Side-chain replacements in an antibody Fv directed at ribonuclease VapC

The target, ribonuclease VapC from the DPANN group (possibly a single domain of it), has the sequence: MIYFDTNIFVYPHTGNDAVSGACIKLLEKAMSEEIKACTSIITWDEFQYALKKKFHDREKAVELSKDFLAMPNIIFLEANKEIIESAQKITEKYNIAPRDAIHAATAIINGIKEIISDDPDFDKITELKRIKI

The starting Fv has the sequence: VH: QVHLQQSGAELMKPGASVKISCKATGYSLTDHAMEWVKQRPGHGLEWLGEILALLNHTHYNEKFKGKATFTTDTSSNTAYMQLSSLTSEDSAVYYCSRLDTGKGFTYWGQGTSVTVSS VL: DIVMTQATPSIPVTPGESVSISCRSNKSVLGVDGEDDLYWFLQRPGQSPRLLIFRASNRASGVPDRFSGSGSGTAFTLRISRVEAADVGIYFCLQDLELPLTFGAGTKLELK

In silico complex, binder last:
């Protein structure tokens, strides 16, 4: 199972380059169960925020969020106090942003060692292997 | 110099418990996961699980859940494994090993022999 | 669980020969980045295991270049050219793509 960073879901809507194409292929593989993919429940919040910012259109961002939540075979991992406590330790150790720390903690606590992300800050976290898009 | 020093051999009776230590030098236990591995003659190597000292979090192989318990003492930079309710099937050499994510089990302790006999 | 199979339990060799050791998995261990999460270890008699190859084909520090790993997906090979007496021992493969981490049963390399 592999953990998808928020931008895997965002880039198909905001870009038209090779990275956007790679994200579309990854999502297709995940939805068809060719690969087993997961993300955090907080990814919904980040997804909607990113699209509101990009399009300046609340209604469009809300509709795309419905499509996001309807994607088959994407596992949304819960956030709880243990995840947040782990994220706190990660931010203290590696000096990374809290949202990245929540993604890292969610993956690590669930036994997932690989994250797909373009954010090189995940390279600081020795418990994870970042896979570039 | 990274080194993992395990406690000495243990001769135990059935039903007892044993605690094996793994003292790390040359790095902080909070920097890497610690793996525990069992080796019986004829059974090869079996992964027991891991402890992430930074997060105080453990992943157990389901086969050994309830048998093995992992802890750490960060002030002494030492990892521990306790085996409970010992049977002859627990007679093995037990290793600790440091996981370097993306590179594997790069440093191993010398092994601790546990023998369970009546 | 990913099952790792080393079908050959023992290989007799003469020093100077080349030998290949096989490892197969019941599921792909290929990561999304195109690298396999497959590792090779040597355990010499009376010693702890030693990492030889990481991610299918990368030699660990201090490992001679006569050791090489190859393969992809579900089938992997460790090749040892010009076998030496010090190469005697048991060779294990390991996957770390998913929990539980799993080892092959081992292949013992013995001198004739």
């Amino acid at each position: 199972m592999i953990y998808f960073d928020t931008n895997i879901f965002v880039y198909p809507h905001t870009g038209n380059d090779a990275v956007s194409g790679a994200c579309i292929k990854l999502l297709e593989k995940a939805m068809s169960e060719e690969i087993k993919a997961c993300t955090s429940i907080i990814t919904w919040d980040e997804f909607q925020y990113a699209l509101k910012k990009k399009f300046h259109d609340r209604e469009k961002a809300v509709e795309l969020s419905k499509d996001f939540l309807a994607m088959p075979n994407i596992i949304f991992l819960e956030a709880n106090k243990e995840i947040i406590e782990s994220a706190q330790k990660i931010t203290e150790k590696y000096n990374i942003a809290p949202r990245d720390a929540i993604h890292a903690a969610t993956a690590i606590i669930n036994g997932i060692k690989e994250i797909i992300s373009d954010d090189p800050d995940f390279d600081k976290i020795t418990e994870l292997k970042r896979i570039k898009i | 110099q990274v080194h993992l020093q395990q406690s000495g051999a243990e001769l135990m009776k059935p039903g007892a418990s044993v605690k094996i230590s793994c003292k790390a030098t040359g790095y902080s236990l909070t920097d890497h996961a610690m793996e525990w591995v069992k080796q019986r003659p004829g059974h090869g190597l079996e992964w027991l699980g891991e402890i992430l000292a930074l997060l105080n979090h453990t992943h157990y192989n389901e086969k050994f859940k309830g048998k093995a318990t992992f802890t750490t003492d960060t002030s002494s930079n030492t990892a521990y494994m306790q085996l409970s309710s010992l049977t002859s099937e627990d007679s093995a050499v037990y290793y600790c090993s440091r996981l370097d994510t993306g590179k594997g089990f790069t440093y191993w302790g010398q092994g601790t022999s546990v023998t369970v006999s009546s | 669980d990913i099952v790792m199979t080393q079908a050959t339990p023992s290989i007799p060799v003469t020093p100077g020969e080349s030998v290949s050791i096989s490892c197969r998995s019941n599921k792909s261990v290929l990561g999304v980045d195109g690298e396999d999460d497959l590792y090779w270890f040597l355990q010499r008699p009376g010693q702890s295991p030693r990492l030889l190859i990481f991610r299918a084909s990368n030699r660990a520090s201090g490992v001679p270049d006569r050791f090489s790993g190859s393969g992809s997906g579900t089938a992997f090979t460790l090749r040892i050219s010009r076998v030496e007496a010090a190469d005697v021992g048991i060779y294990f493969c390991l996957q770390d793509l998913e929990l539980p981490l799993t080892f092959g049963a081992g292949t013992k390399l013995e001198l004739k």

Heavy- and light-chain residues carry the prefixes H: and L:, target residues carry none, and numbering is sequential along each chain. None of these antibodies has been made or assayed, so all structures and binding effects are computed.

The site spans helices, strands and loops. CDR-H1 meets helical K93 and loop residue T126, while CDR-H2 lies along the helical surface around E82, S86, I90, I108 and I109. CDR-H3 reaches T126 through K129. CDR-L1 faces strands bearing hydrophobic I2, I116 and I131 and charged E114 and K129, and CDR-L3 touches G111. Each mutant is made from, and compared with, the baseline, meaning the best design so far.

1. In silico, H:L52I/L:G31S should raise affinity for the target. In CDR-H2, isoleucine rests against I108 as leucine did. In CDR-L1, serine supplies a hydroxyl that hydrogen-bonds to E114, where glycine made no lasting contact, and neighbouring L:V32 gains I131. The new bond is a plausible source of the gain, although neither replacement is tested alone. Both enter the baseline.

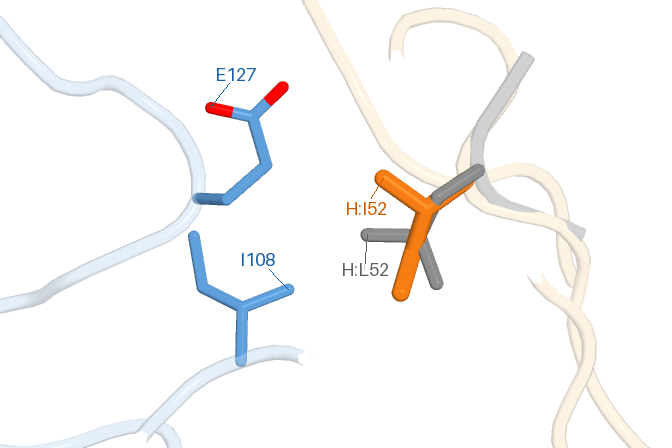
H:L52I beside target I108 and E127, with the old side chain in gray, the new in orange and target residues in blue. Throughout, dashed lines are the polar contacts of just the one model drawn; the discussion ignores those that don't recur across predictions.

2. The H:L54W mutant is predicted to bind less strongly than the baseline. This CDR-H2 leucine lies against K93, whereas tryptophan also covers K89, I90, Y94 and E127, hydrogen-bonding to the last. However, H:T30 loses its bond to K93, H:L55 leaves I90, and H:I52 moves from I108 to E127. The bulky ring appears to win its contacts at its neighbours' expense.

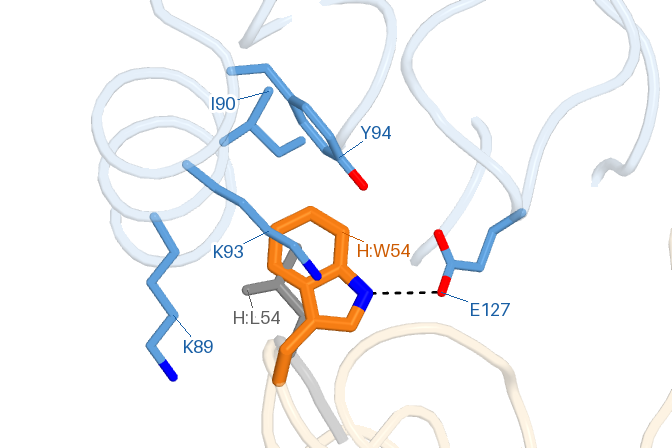
H:L54W with target K89, I90, K93, Y94 and E127.

3. The H:G104A/L:V32L mutation boosts predicted affinity. Neither glycine nor alanine at this CDR-H3 position steadily contacts the target. Leucine keeps valine's hydrophobic contacts with I2, I35 and I131 but gives up I116. L:D37 gains a salt bridge to K129, H:I52 trades I108 for E127, and H:E50 and H:L99 release K113. These mixed changes do not single out a cause. Both replacements are carried forward.

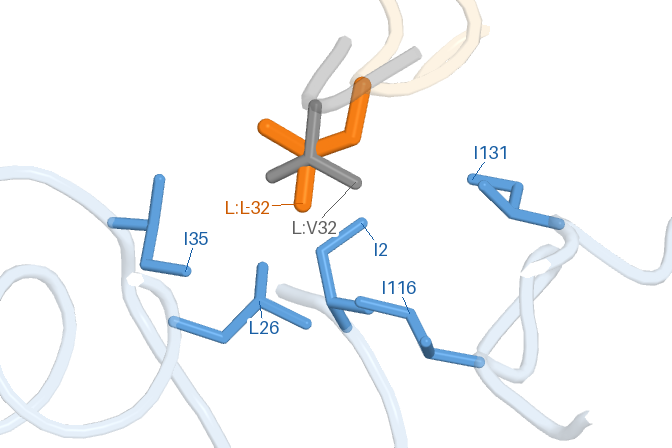
L:V32L with target I2, L26, I35, I116 and I131.

4. In silico, H:N56D/L:D96E should leave affinity essentially unchanged. Aspartate in CDR-H2 only grazes K89, as asparagine did. The longer glutamate in CDR-L3 settles against K113, which aspartate scarcely reached. Neither acid forms a salt bridge with its lysine, which may be why the baseline stands.

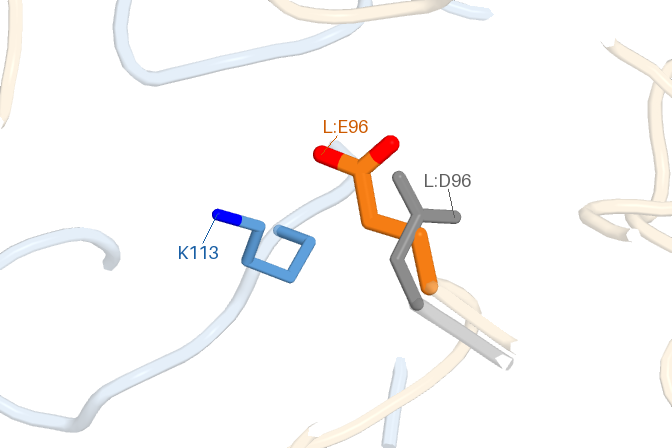
L:D96E beside target K113.

5. The H:D31L mutant is expected to bind far less strongly than the baseline. The CDR-H1 aspartate forms a salt bridge with K93 and a backbone hydrogen bond to T126. With leucine, the complex cannot be modelled reliably. Leucine retains the backbone but cannot pair with a lysine's charge, so the missing carboxylate is the likely cause.

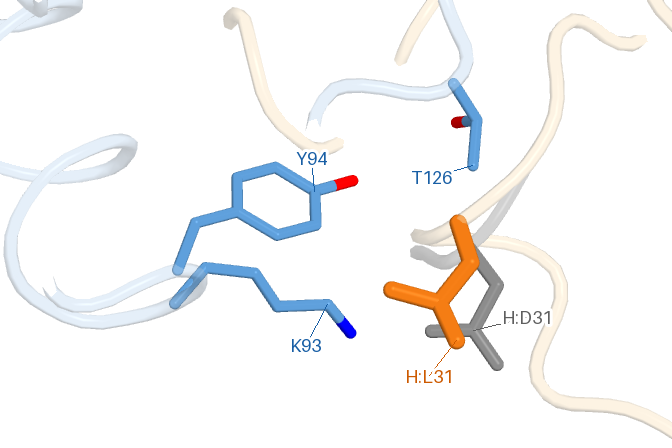
H:D31L, laid onto the earlier design's pose, with target K93, Y94 and T126.

6. The H:L55Q/L:D33W mutation severely compromises predicted affinity. In the baseline, H:L55 of CDR-H2 nestles among S86, I90 and I108, while L:D33 of CDR-L1 pairs with K129 and touches I131. The mutant yields no dependable binding geometry. It both brings a polar amide to a largely hydrophobic patch and exchanges a paired charge for a large ring, and either could be responsible.

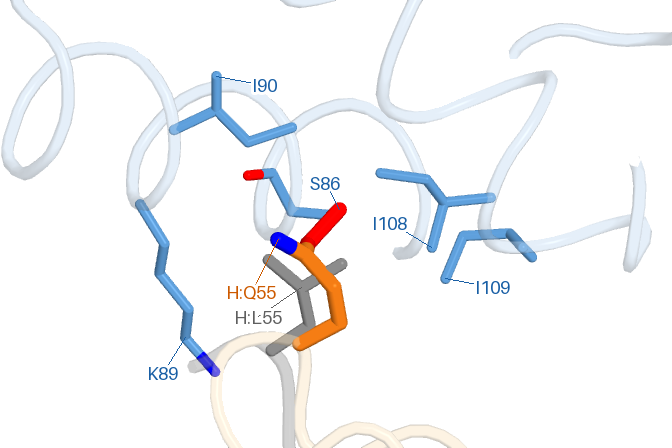
H:L55Q with target S86, K89, I90, I108 and I109.

7. In silico, H:T30H/L:L97Y should lower affinity. Threonine in CDR-H1 hydrogen-bonds to K93, but histidine merely brushes K93 and E127. In CDR-L3, tyrosine loses even leucine's faint contact with K113 and E114. H:E50 regains its salt bridge to K113, evidently without compensating. The lost bond to K93 is a reasonable, though unproven, explanation.

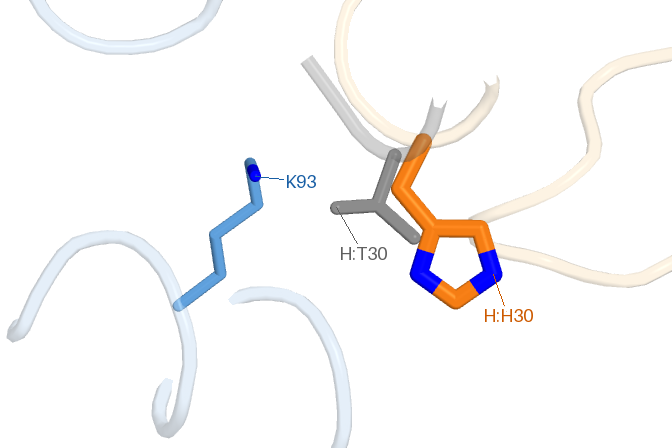
H:T30H beside target K93.

8. The H:H57K/L:L32V mutant is modelled as a weaker binder than the baseline. The CDR-H2 histidine hydrogen-bonds to E82 and the I109 backbone. Lysine forms a salt bridge with E82 and still leans on I109, but loses the backbone bond. The restored valine recovers I116, and H:E50 again pairs with K113. Either the lost bond or the reversal of an earlier replacement may outweigh these additions.

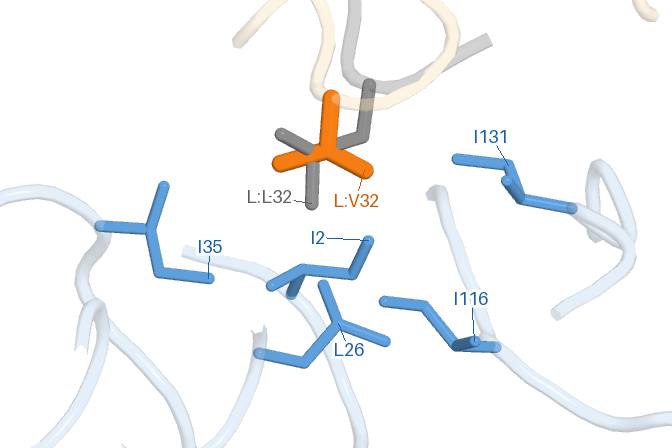
L:L32V with target I2, L26, I35, I116 and I131.

9. The H:H32Y mutation has no clear effect on predicted affinity. This CDR-H1 histidine is at the fringe of T126 and E127, while tyrosine lies against T126, and the bridge from H:E50 to K113 returns. The position seems to have room for a larger ring without profiting from it, and the baseline is retained.

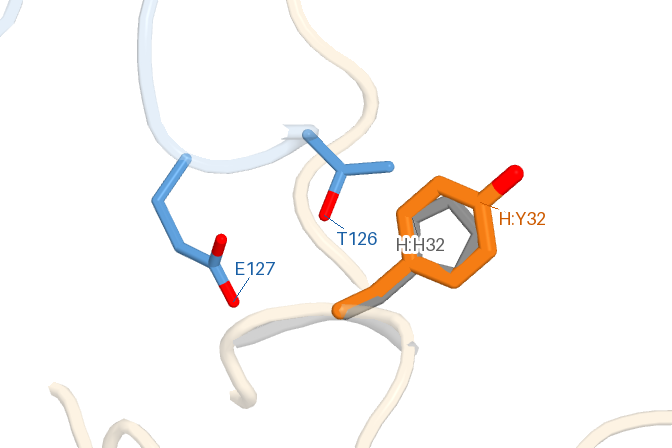
H:H32Y with target T126 and E127.

10. In silico, H:H57Y should not appreciably alter affinity. Tyrosine exchanges the hydrogen bond to E82 for packing against it, while preserving both the contact with I109 and the bond to its backbone. The bond to E82 therefore appears dispensable when another ring fills the space. Histidine stays in the baseline.

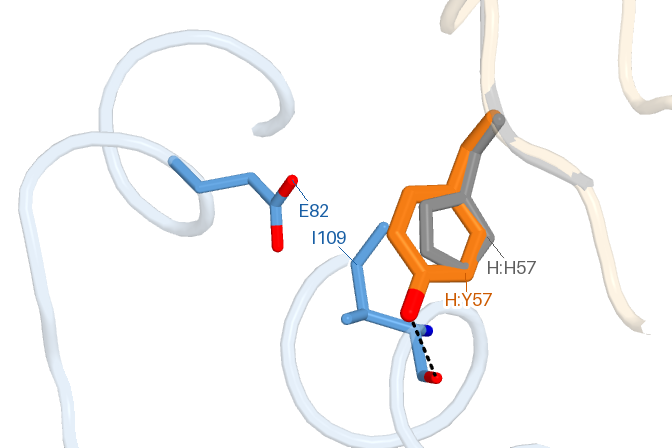
H:H57Y with target E82 and I109.

11. The H:L55A mutant is predicted to bind about as strongly as the baseline. Alanine surrenders leucine's packing on S86, I90 and I108 but makes a backbone hydrogen bond to S86. H:I52 takes over I108 and H:L54 takes over I90; elsewhere, H:A33 gains a backbone bond to E127 and L:L32 loses I131. Neighbours apparently cover for the smaller side chain, with no net gain to carry forward.

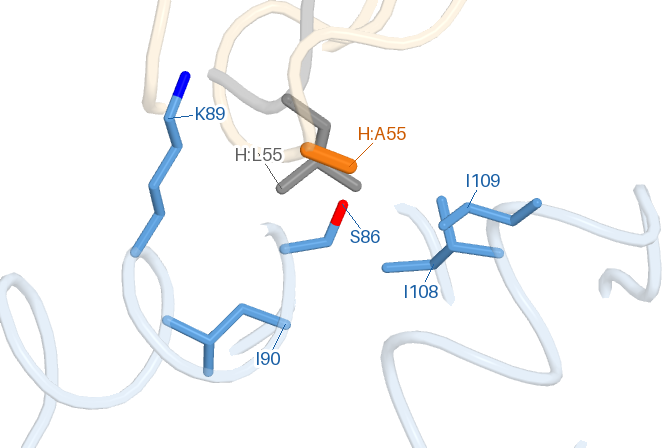
H:L55A with target S86, K89, I90, I108 and I109.

12. The H:H32Y/H:L55E mutation sharply reduces predicted affinity. Histidine's marginal contacts with T126 and E127 and leucine's packing give way to a complex too uncertain to interpret. Since H:H32Y alone is tolerated, suspicion falls on glutamate, whose charge would be costly to bury against I90 and I108.

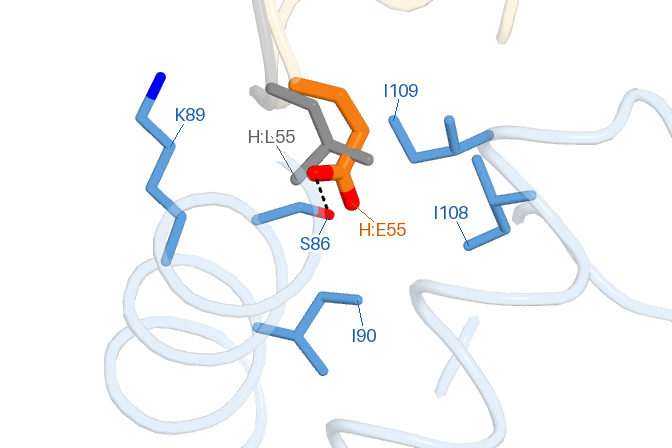
H:L55E with target S86, K89, I90, I108 and I109.

13. In silico, H:H57M/H:H59N should lower affinity greatly. Methionine still touches I109 but bonds to neither its backbone nor E82. Asparagine, also in CDR-H2, loses histidine's hydrogen bonds to the I108 and I109 backbone and hardly reaches G111. Despite the return of the H:E50 bridge to K113, the loop probably suffers from losing this backbone attachment, though each replacement's share is unresolved.

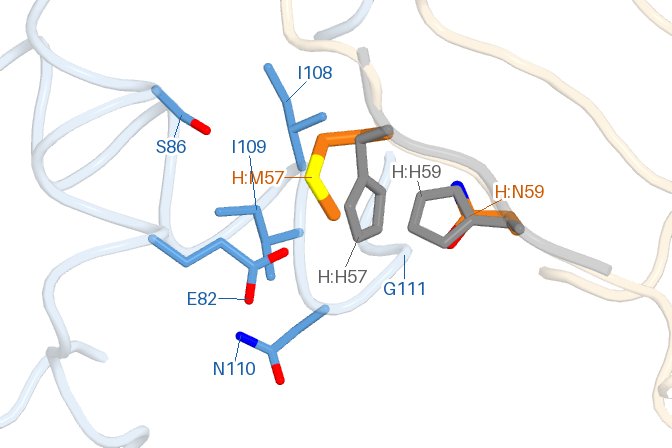
H:H57M/H:H59N with target E82, S86, I108, I109, N110 and G111.

14. The L:S31D mutant is expected to bind much more weakly than the baseline. Serine here hydrogen-bonds to both E114 and K129. Aspartate forms a salt bridge with K129 but sets a negative charge beside E114, and L:D37 loses its own bridge to K129, while L:L32 gains I116. A neutral hydroxyl, able to donate and accept, seems better suited to lie between opposite charges.

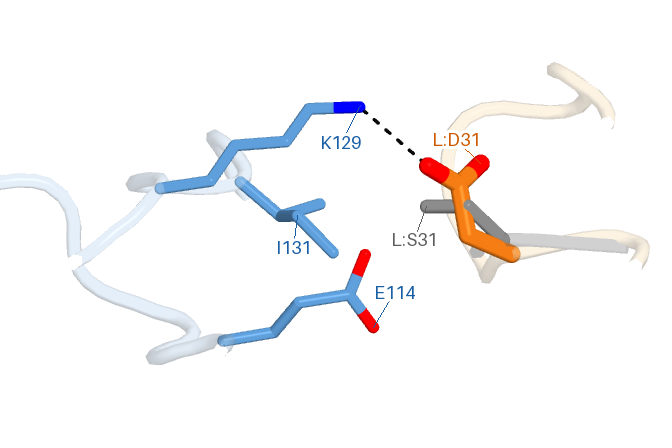
L:S31D with target E114, K129 and I131.

15. The L:D37E mutation improves predicted affinity. Like aspartate, this CDR-L1 glutamate pairs with K129 while lying near the like charge of E114. Elsewhere, L:D96 gains a salt bridge to K113 and L:L32 leaves I131. The extra methylene may let the light chain settle more favourably, but the residue's own contacts do not explain the gain. The replacement joins the baseline.

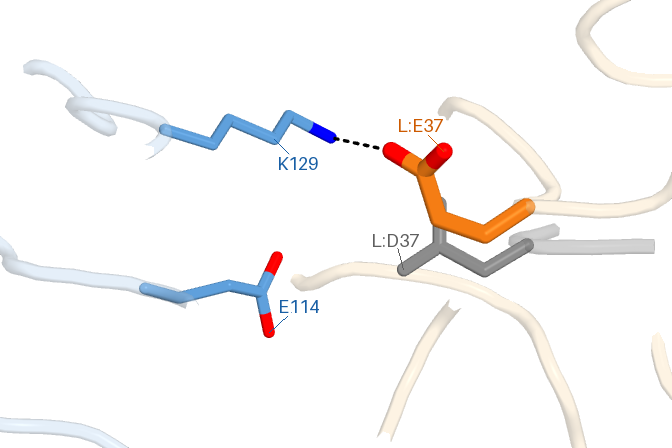
L:D37E with target E114 and K129.

16. In silico, H:I52H/L:L32D should weaken binding considerably. Histidine keeps isoleucine's contact with E127, adds a hydrogen bond to it and reaches I108. Aspartate takes leucine's place against hydrophobic I2 and I35. Around it, L:S31 loses its bonds to E114 and K129, L:E37 loses its salt bridge, and L:D33 comes unfavourably close to E114. The disruption of CDR-L1 suggests the misplaced charge is at fault, although histidine cannot be excluded.

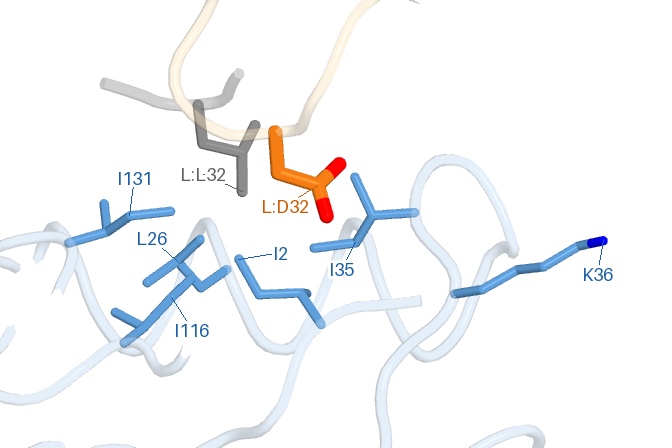
L:L32D with target I2, L26, I35, K36, I116 and I131.

17. Made on the baseline that carries L:D37E, the H:D31L mutant is predicted to bind far less strongly. Aspartate again holds K93 by a salt bridge and T126 through the backbone, and leucine again leaves no credible model of the complex. The light-chain improvement apparently cannot make up for this carboxylate.

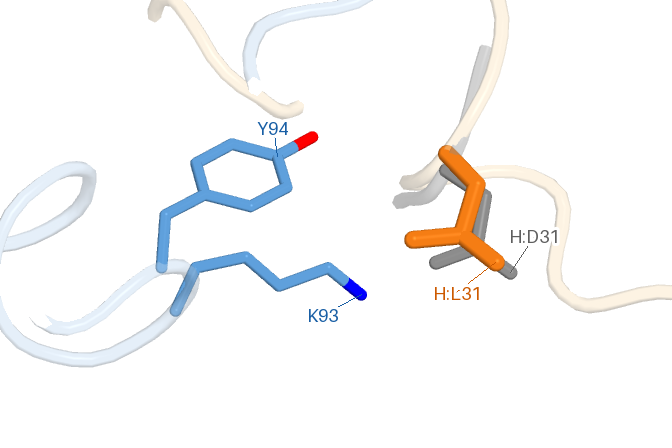
H:D31L, laid onto the earlier design's pose, with target K93 and Y94.

The best design is mutant 15, which combines H:L52I/H:G104A/L:G31S/L:V32L/L:D37E. Its interface is modelled with confidence, and it is predicted to bind far more strongly than the starting Fv.

Its sequence is: VH: QVHLQQSGAELMKPGASVKISCKATGYSLTDHAMEWVKQRPGHGLEWLGEIIALLNHTHYNEKFKGKATFTTDTSSNTAYMQLSSLTSEDSAVYYCSRLDTGKAFTYWGQGTSVTVSS VL: DIVMTQATPSIPVTPGESVSISCRSNKSVLSLDGEDELYWFLQRPGQSPRLLIFRASNRASGVPDRFSGSGSGTAFTLRISRVEAADVGIYFCLQDLELPLTFGAGTKLELK

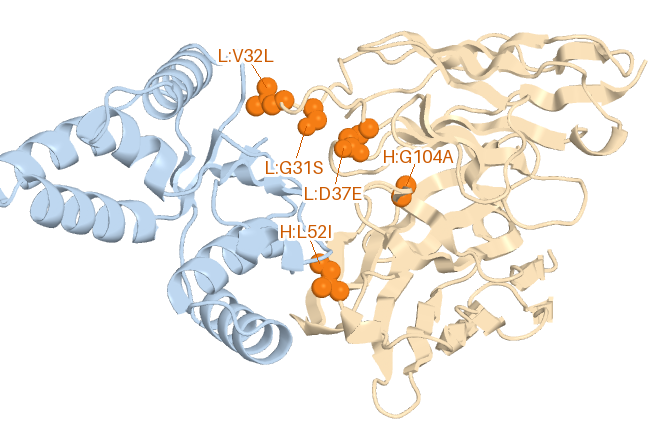
The final complex, with the target in pale blue, the binder in pale orange and side chains that differ from the start as orange spheres.

On the heavy chain, the predictions favour aspartate at H:31 to pair with K93, supported by threonine at H:30. They favour hydrogen bonds to the I108 and I109 backbone, supplied by histidine at H:59 and histidine or tyrosine at H:57. The patch around I90 and I108 accepts a nonpolar residue at H:55, either leucine or alanine, and leucine is preferred to tryptophan at H:54.

On the light chain, they favour a small neutral hydroxyl at L:31 between E114 and K129, a hydrophobic side chain at L:32 against I2 and I35, and acids at L:33 and L:37 facing K129, with glutamate preferred at L:37. They argue against removing the charge at H:31, adding an acid at L:31, and placing polar or charged groups on either hydrophobic patch, although that last inference rests on double mutants. An added contact or salt bridge is not enough by itself, particularly when it displaces those of its neighbours.